# Mutating a nanobody against an LprI-like protein

The target is a lysozyme inhibitor LprI-like N-terminal domain-containing protein from Chromobacteriaceae, possibly just one domain of it.

Target sequence: MMEKIWMAAAAACLSLAAVPAQSAGFNCAYAKLKVEKMICADAELSALDSELAKRFAAIQDETKGIDGDTGKRLDPYGKEQVRWLKEVRNKCEDALCVRDAYKKRLKYFGKLEKDLGL

Starting nanobody: EVQLVESGGGVVQPGRSLRLSCAASGFTFKDWIMHWVRQAPGKGLEWIGNIWPDGSTDYNPSLKSLVTISRDDSTNTLYLQMNSLRAEDTAIYYCARAEGASYFPYYVELFDSWGKGTLVTVSS

Modelled complex:
């Protein structure tokens, strides 16, 4: 079984339309949040989500670790991503808000990737 | 009202097996991704794994050889089978539900419904 949630993107919304060619970075068959349903219904948003998930995974893999003194798991960009999901993305009420939030986040990832040498 | 109730915890000797149950109510259990999480004394939350509505599972790589997650949608019950238990497996074990499909799986802080937990003590 594929263990990487970030890599499994093939899902279809079957309601009023043929199976969409685009997939998000999560399984759209299980979309429950309003924002998740908006992403799954819109090919541009699905593509932005898939791109953001892929780039986040690379940033997280580069930056997470174990504190050698305490043994504590360190995941600073994972915690930052959780806050962005709850406080920015999930507060969007329409597709334009979601698109703008994703584009701004991806621009920030671009700066972060440069700082990290990615 | 969403309710998750864990059971099956207790004191067990090292090397033994234990099966935990989580009885779910107040939502359409069969349609949801369900999770197991544990917290050892003085430690943070540790994600164990999940199970999807289609029965597929993902596991924390450090625990994969120890655990098996299953579900019974006819009884709205989630299970955690643990084998070859060790003292370090002493913890409170929780079942949980996340509100969204886009929260995976490393973000236990995003789970919106939790059971009260069941204590497993592995002790000789």
């Amino acid at each position: 079984m594929m263990e990487k949630i970030w890599m499994a993107a093939a899902a279809a919304c079957l309601s009023l339309a043929a199976v969409p060619a685009q997939s998000a970075g999560f399984n759209c068959a299980y979309a429950k949040l309003k924002v998740e349903k908006m992403i799954c219904a819109d090919a541009e948003l699905s593509a932005l989500d898939s791109e953001l998930a892929k780039r986040f995974a690379a940033i997280q893999d580069e930056t997470k670790g174990i504190d050698g003194d305490t043994g504590k798991r360190l995941d600073p960009y994972g915690k930052e991503q959780v806050r962005w999901l709850k406080e920015v993305r999930n507060k969007c009420e329409d597709a334009l808000c979601v698109r703008d939030a994703y584009k701004k986040r991806l621009k920030y990832f671009g700066k972060l990737e440069k700082d990290l040498g990615l | 009202e969403v309710q998750l109730v864990e059971s099956g915890g207790g004191v067990v000797q090292p090397g033994r097996s234990l099966r935990l149950s989580c009885a779910a109510s107040g939502f359409t259990f069969k349609d949801w991704i369900m999770h197991w999480v544990r917290q050892a004394p003085g430690k943070g939350l540790e994600w164990i794994g999940n199970i999807w509505p289609d029965g597929s599972t993902d596991y924390n790589p450090s625990l994969k050889s120890l655990v098996t997650i299953s579900r019974d949608d006819s009884t709205n019950t989630l299970y955690l089978q643990m084998n070859s238990l060790r003292a370090e497996d002493t913890a409170i074990y929780y079942c949980a539900r996340a509100e969204g499909a886009s929260y995976f799986p490393y973000y236990v802080e995003l789970f919106d419904s939790w059971g009260k937990g069941t204590l497993v003590t592995v002790s000789s």

Residues are numbered sequentially along each chain, not by an antibody scheme. All structures and binding changes here are computed predictions, not laboratory observations.

The site combines target loops carrying F26, N27, Y30 and L33 with helices carrying E36, F56, V82 and K86. The nanobody's second binding loop, CDR2, starts against N27 and Y30, while CDR3 spans loops and helices. Each variant is compared with the current lead, the best design so far.

## W to F at position 52

Binder W52, in CDR2, rests against target N27 and Y30. Gain, loss or no change from F?

Result: A predicted gain, and this variant becomes the current lead.

F52 keeps target Y30 but leaves N27, and the nanobody shifts. Binder Y107 gains hydrogen bonds to target Q60 and D75, binder A101 reaches target F26, and binder S102 and Y103 lose packing. The smaller ring may let CDR3 settle more favorably.

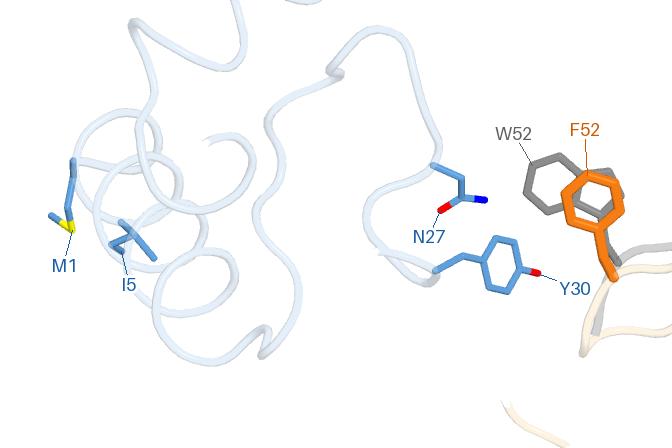
W to F at position 52 near target N27 and Y30, with the old side chain gray, the new one orange and target residues blue. These views use one predicted model apiece and draw its polar contacts as dashes; some don't hold up in repeat predictions, and the text doesn't count them.

## A to V at position 101

Binder A101, in CDR3, sits against target F26 and Y30, its backbone hydrogen-bonded to E36. Does V weaken the interaction?

Result: Yes, it greatly weakens the predicted interaction, so A101 stays.

No reliable binding arrangement emerges. Valine's branched side chain may be too bulky for a space that suits a methyl group.

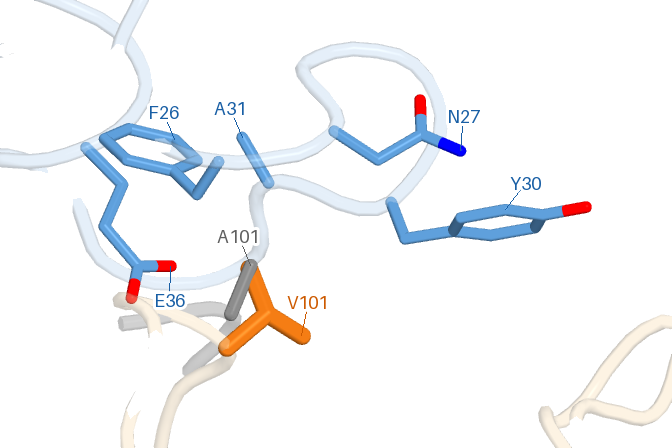
A to V at position 101, with target F26, Y30 and E36.

## W to V at position 32, P to W at 53, E to T at 99

Binder W32 (CDR1), P53 (CDR2) and E99 (CDR3) touch target K32, Y30 and L33, respectively. What happens to binding if all three mutate?

Result: Predicted binding decreases sharply, and the variant is dropped.

The nanobody cannot be placed with confidence. Three contacting residues change shape at once, so no single mutation can take the blame.

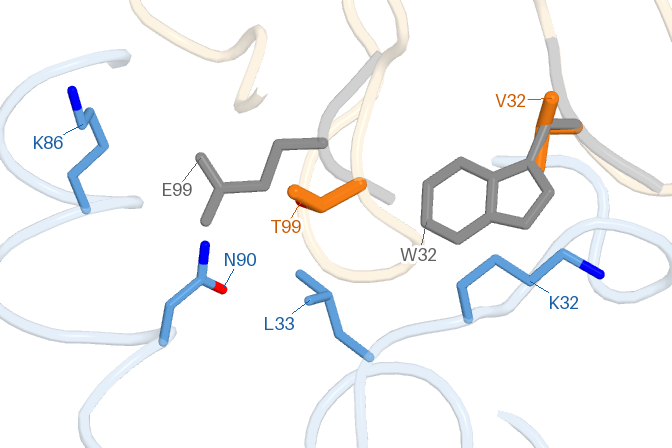
E to T at position 99 and W to V at 32, overlaid on the earlier pose near target K32, L33 and K86.

## V to P at position 108

Binder V108, in CDR3, has no consistent target contact. Judge the proline variant: does binding drop?

Result: No, predicted binding climbs, and P108 joins the current lead.

Proline makes no consistent contact either, but binder E99 trades packing against target L33 for a salt bridge with K86. Proline restricts the backbone and may favor a loop shape that pairs those charges.

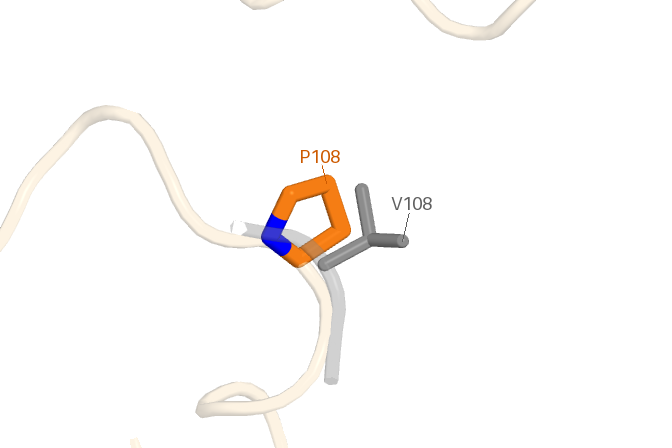
V to P at position 108, with no target residue close enough to draw.

## D to Y at position 54

Binder D54, in CDR2, hydrogen-bonds to target Y30. Gain, loss or no change from tyrosine?

Result: A predicted loss, so D54 stays.

The hydrogen bond disappears, as does the bridge from binder E99 to target K86. Aspartate's short carboxylate probably suits target Y30, while the larger ring finds no lasting partner.

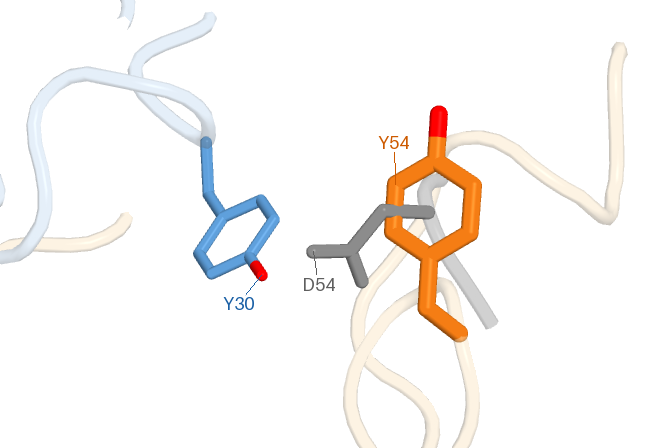
D to Y at position 54, beside target Y30.

## G to S at position 55, D to N at 58, P to Y at 105

Binder G55 and D58 in CDR2 and P105 in CDR3 all lack stable target contacts. Do these mutations weaken the interaction?

Result: No, the modelled interaction is essentially unaffected, and the current lead stands.

Binder N58 grazes target I5, while S55 and Y105 remain unengaged. Either each mutation matters little or their effects offset one another.

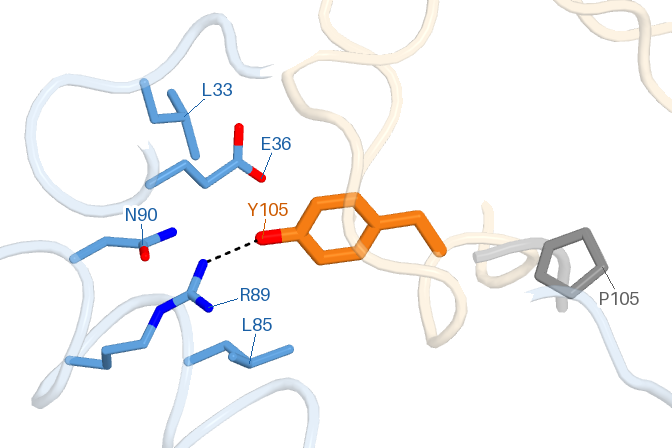
P to Y at position 105, with the old binder overlaid on the new pose near target L85, R89 and N90.

## W to K at position 32, G to R at 100, A to W at 101

Binder W32 leans on target K32, and binder G100 brushes target K32, L33 and E36. Binder A101 meets target F26, Y30 and E36. What happens to binding with all three replaced?

Result: Predicted binding decreases steeply, and none is kept.

There is no dependable pose. Crowding at positions 100 and 101 is plausible, as is repulsion between the new positive charges and target K32.

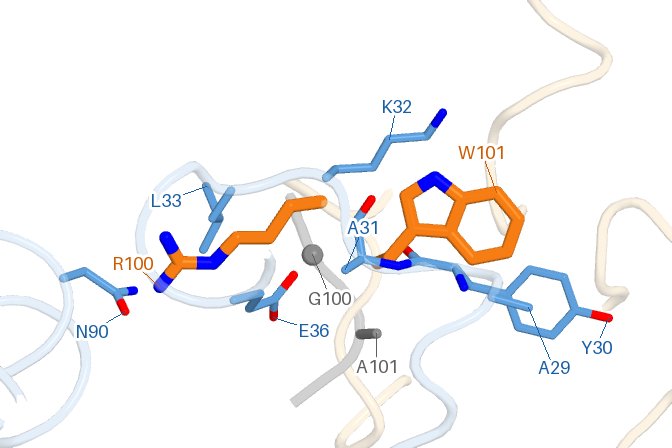
A to W at position 101 and G to R at 100, overlaid on the earlier pose near target Y30, K32 and E36.

## D to N at position 58

Binder D58 has no regular partner on the target. Judge this mutation alone: does binding drop?

Result: Yes, predicted binding drops, so D58 stays.

N58 finds no partner either, while binder E99 leaves target K86 and returns to L33. The effect appears indirect, and local contacts do not explain it.

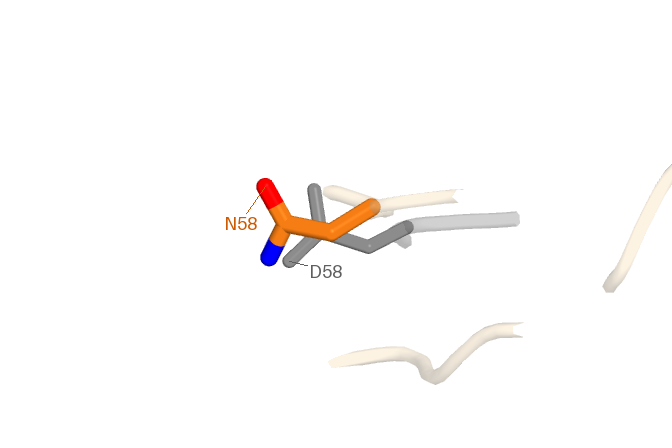
D to N at position 58, with no target residue within drawing range.

## E to D at position 99

Binder E99 forms the salt bridge with target K86. Gain, loss or no change from D?

Result: A predicted loss, and E99 is retained.

D99 only skims target K32 and L33. Aspartate keeps the charge but is one carbon shorter, probably too short to reach K86.

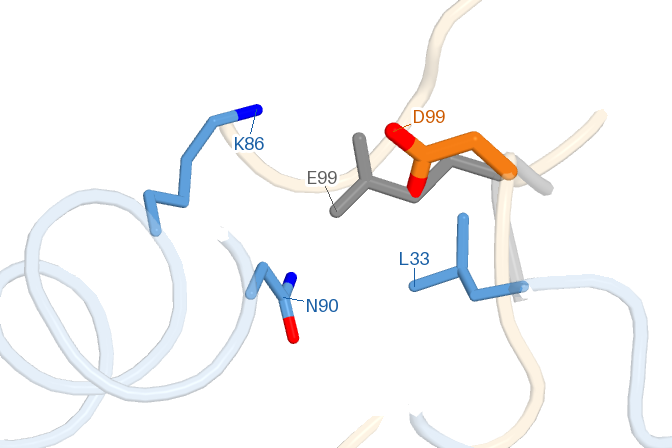
E to D at position 99, with target L33, K86 and N90.

## F to Y at position 104, P to Y at 105, F to L at 111

None of these binder CDR3 residues consistently touches the target. Does replacing them weaken the interaction?

Result: No, the predicted interaction tightens, and all three mutations enter the current lead.

Binder Y104 lightly touches target A53 and F56, while Y105 and L111 make no lasting contact. That hardly explains the gain, which belongs to the set as a whole.

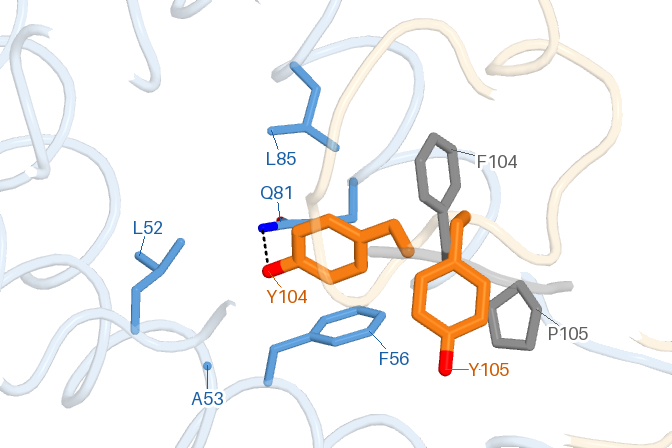
F to Y at position 104 and P to Y at 105, with target A53, F56 and L85.

## E to V at position 99, G to L at 100, A to S at 101

Binder E99 pairs with target K86. Beside it, G100 skims target K32, L33 and E36, and A101 meets target F26, Y30 and E36. What happens to binding when this stretch changes?

Result: Predicted binding decreases greatly, and the current lead is unchanged.

No convincing complex forms in the prediction. Losing the charge at 99 or glycine's compactness at 100 could contribute, but the effects cannot be separated.

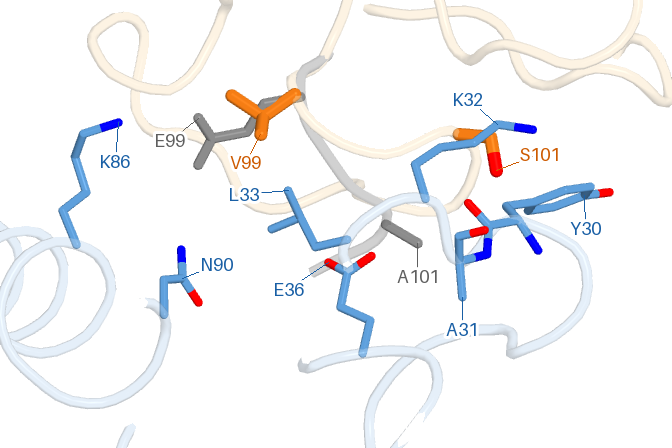
A to S at position 101 and E to V at 99, overlaid on the earlier pose near target Y30, E36 and K86.

## A to V at position 101, in the updated lead

Binder A101 still meets target F26, Y30 and E36, but its loop now carries P108, Y104, Y105 and L111. Judge valine in this setting: does binding drop?

Result: Yes, predicted binding drops sharply, and alanine stays again.

V101 keeps those contacts and adds target A31. However, binder I33 loses target Y30, and the E99 salt bridge breaks. The extra bulk seems to disturb the surrounding fit, so an added contact need not help.

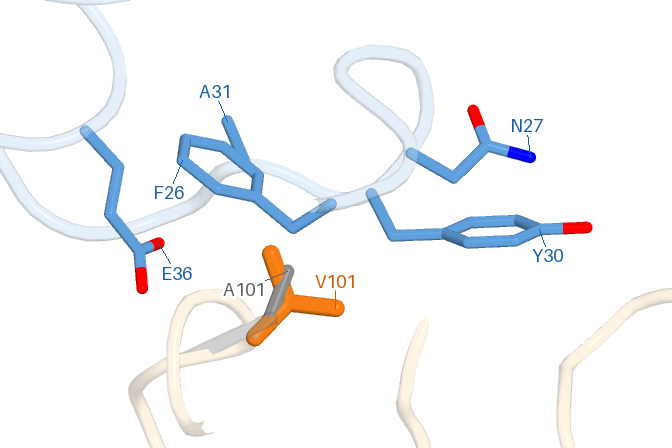
A to V at position 101, with target F26, Y30, A31 and E36.

## P to F at position 53

Binder P53 lies against target Y30. Gain, loss or no change from F?

Result: A large predicted loss, so P53 remains.

F53 still touches target Y30, but binder I33 no longer does. Proline's compact, rigid ring may shape CDR2 so that several residues can share that tyrosine.

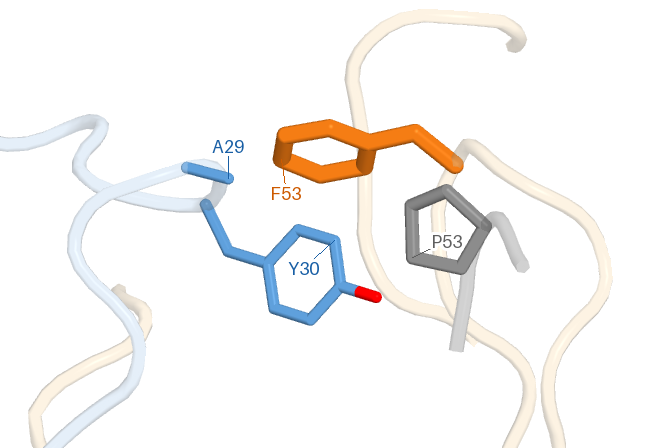
P to F at position 53, with target A29 and Y30.

## W to Y at position 32, S to G at 56, Y to G at 106

Binder W32 rests on target K32, while binder S56 (CDR2) and Y106 (CDR3) have no firm contacts. Do these mutations weaken the interaction?

Result: Yes, they weaken the predicted interaction and are set aside.

Binder Y32 still meets target K32, and neither glycine engages. The contacts leave the loss unexplained, though a smaller ring or floppier loops could contribute.

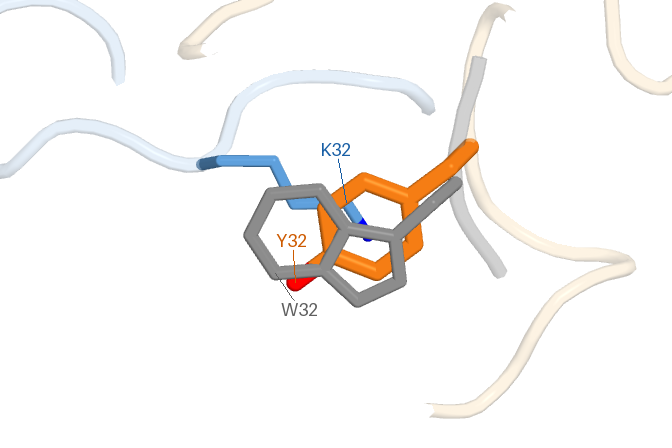
W to Y at binder position 32, beside target K32.

## W to S at position 32

Binder W32 offers target K32 a broad aromatic surface. What happens to binding with serine there?

Result: Predicted binding decreases, so W32 stays.

Serine loses that contact. Binder D31 also loses its backbone hydrogen bond to target K32, binder I33 leaves target Y30, and positive binder R97 now sits near the positive K32. Tryptophan probably both cushions the lysine and positions its own neighbors.

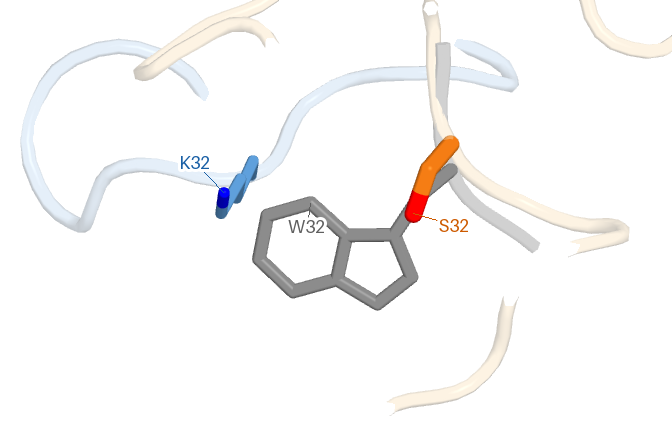
W to S at binder position 32, beside target K32.

## P to M at position 53, D to V at 54, L to E at 110

Binder P53 and D54 engage target Y30, and binder L110, in CDR3, lies against target V82 and K86. Judge this variant: does binding drop?

Result: Yes, predicted binding drops heavily, and nothing carries forward.

The nanobody's placement becomes uncertain. Disrupting the contacts around Y30 and putting a charge beside nonpolar V82 could both be costly.

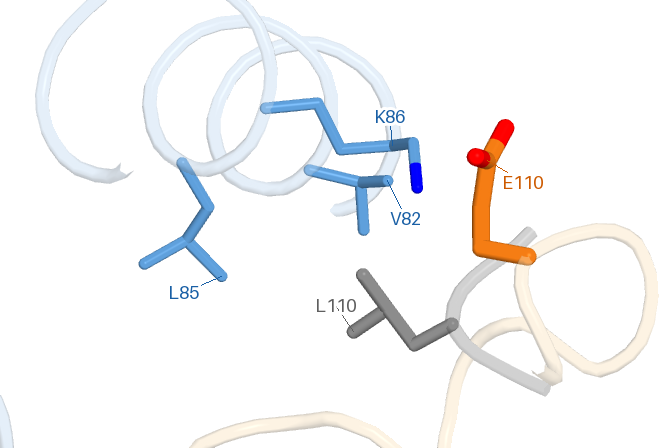
L to E at position 110, overlaid on the earlier pose near target V82, L85 and K86.

## L to F at position 110

Binder L110 spans target V82 and K86, one helical turn apart. Gain, loss or no change from F?

Result: A large predicted loss, so leucine is kept.

F110 holds on to target V82 but loses K86. Both side chains are hydrophobic, which suggests that leucine's branched shape fits this helix better than a flat ring.

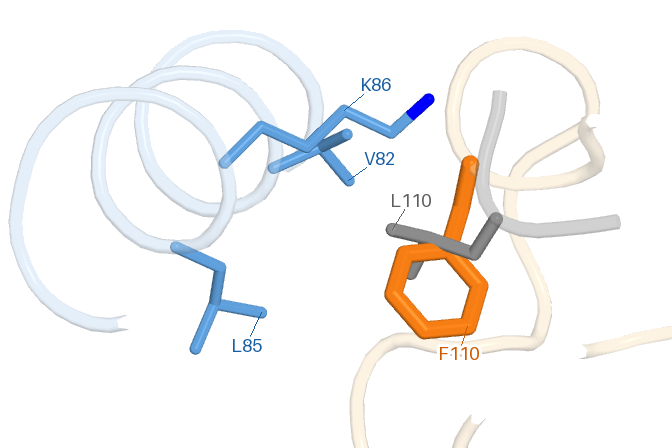
L to F at position 110, with target V82, L85 and K86.

## Y to L at position 107

Binder Y107, in CDR3, hydrogen-bonds to target Q60 and D75 and rests against G78 and V82. Does leucine weaken the interaction?

Result: Yes, it greatly weakens the predicted interaction, and Y107 stays.

The nanobody shifts, with L107 touching target F56, G78, Q81 and V82. Binder Y106 gains a backbone hydrogen bond to target Q60, binder L110 reaches target L85, and binder E99 swaps target K86 for L33. These additions apparently cannot repay the loss of tyrosine's hydrogen bonds and the salt bridge.

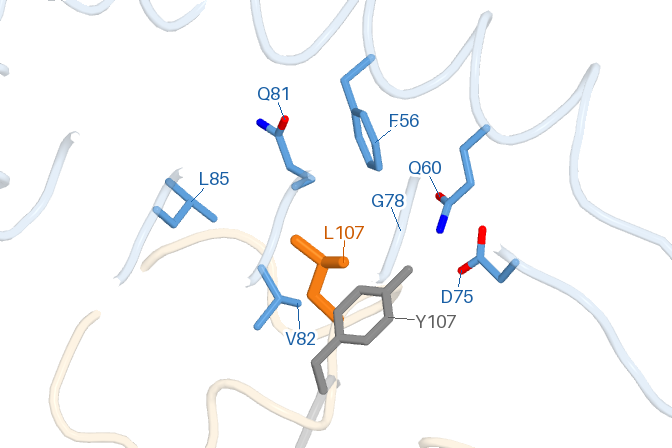
Y to L at position 107, with target F56, Q60, D75 and V82.

## The resulting design

The best design overall carries W to F at position 52, F to Y at 104, P to Y at 105, V to P at 108 and F to L at 111. It is predicted to bind far better than the start, with moderate confidence in the modelled interface.

Final sequence: EVQLVESGGGVVQPGRSLRLSCAASGFTFKDWIMHWVRQAPGKGLEWIGNIFPDGSTDYNPSLKSLVTISRDDSTNTLYLQMNSLRAEDTAIYYCARAEGASYYYYYPELLDSWGKGTLVTVSS

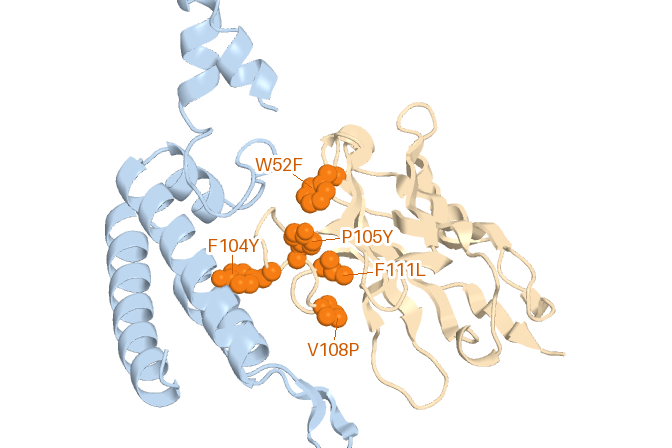
The final complex, with the target pale blue, the binder pale orange and the mutated side chains as orange spheres.

## What this target wants from a binder

Around target Y30, the predictions favor close packing from binder I33, F52 and a compact P53, plus a hydrogen bond from D54. Target K32 is best served by the broad ring of binder W32 and the backbone of D31. Binder position 101 favors a small alanine, which fits against target F26 and Y30 while its backbone and that of S102 bond to target E36.

Across the rest of the site, they favor a tyrosine at binder position 107 for target Q60 and D75, a leucine at 110 for target V82 and K86, and a glutamate at 99 long enough to reach K86. Proline at 108 and the combined mutations at 104, 105 and 111 also help, possibly through loop shape.

The predictions argue against extra bulk at binder positions 53, 101 and 110, removing the ring at 32, shortening the acid at 99, and giving up the hydrogen bonds at 54 or 107. Even a residue without a stable contact, such as binder D58, is not necessarily free to change.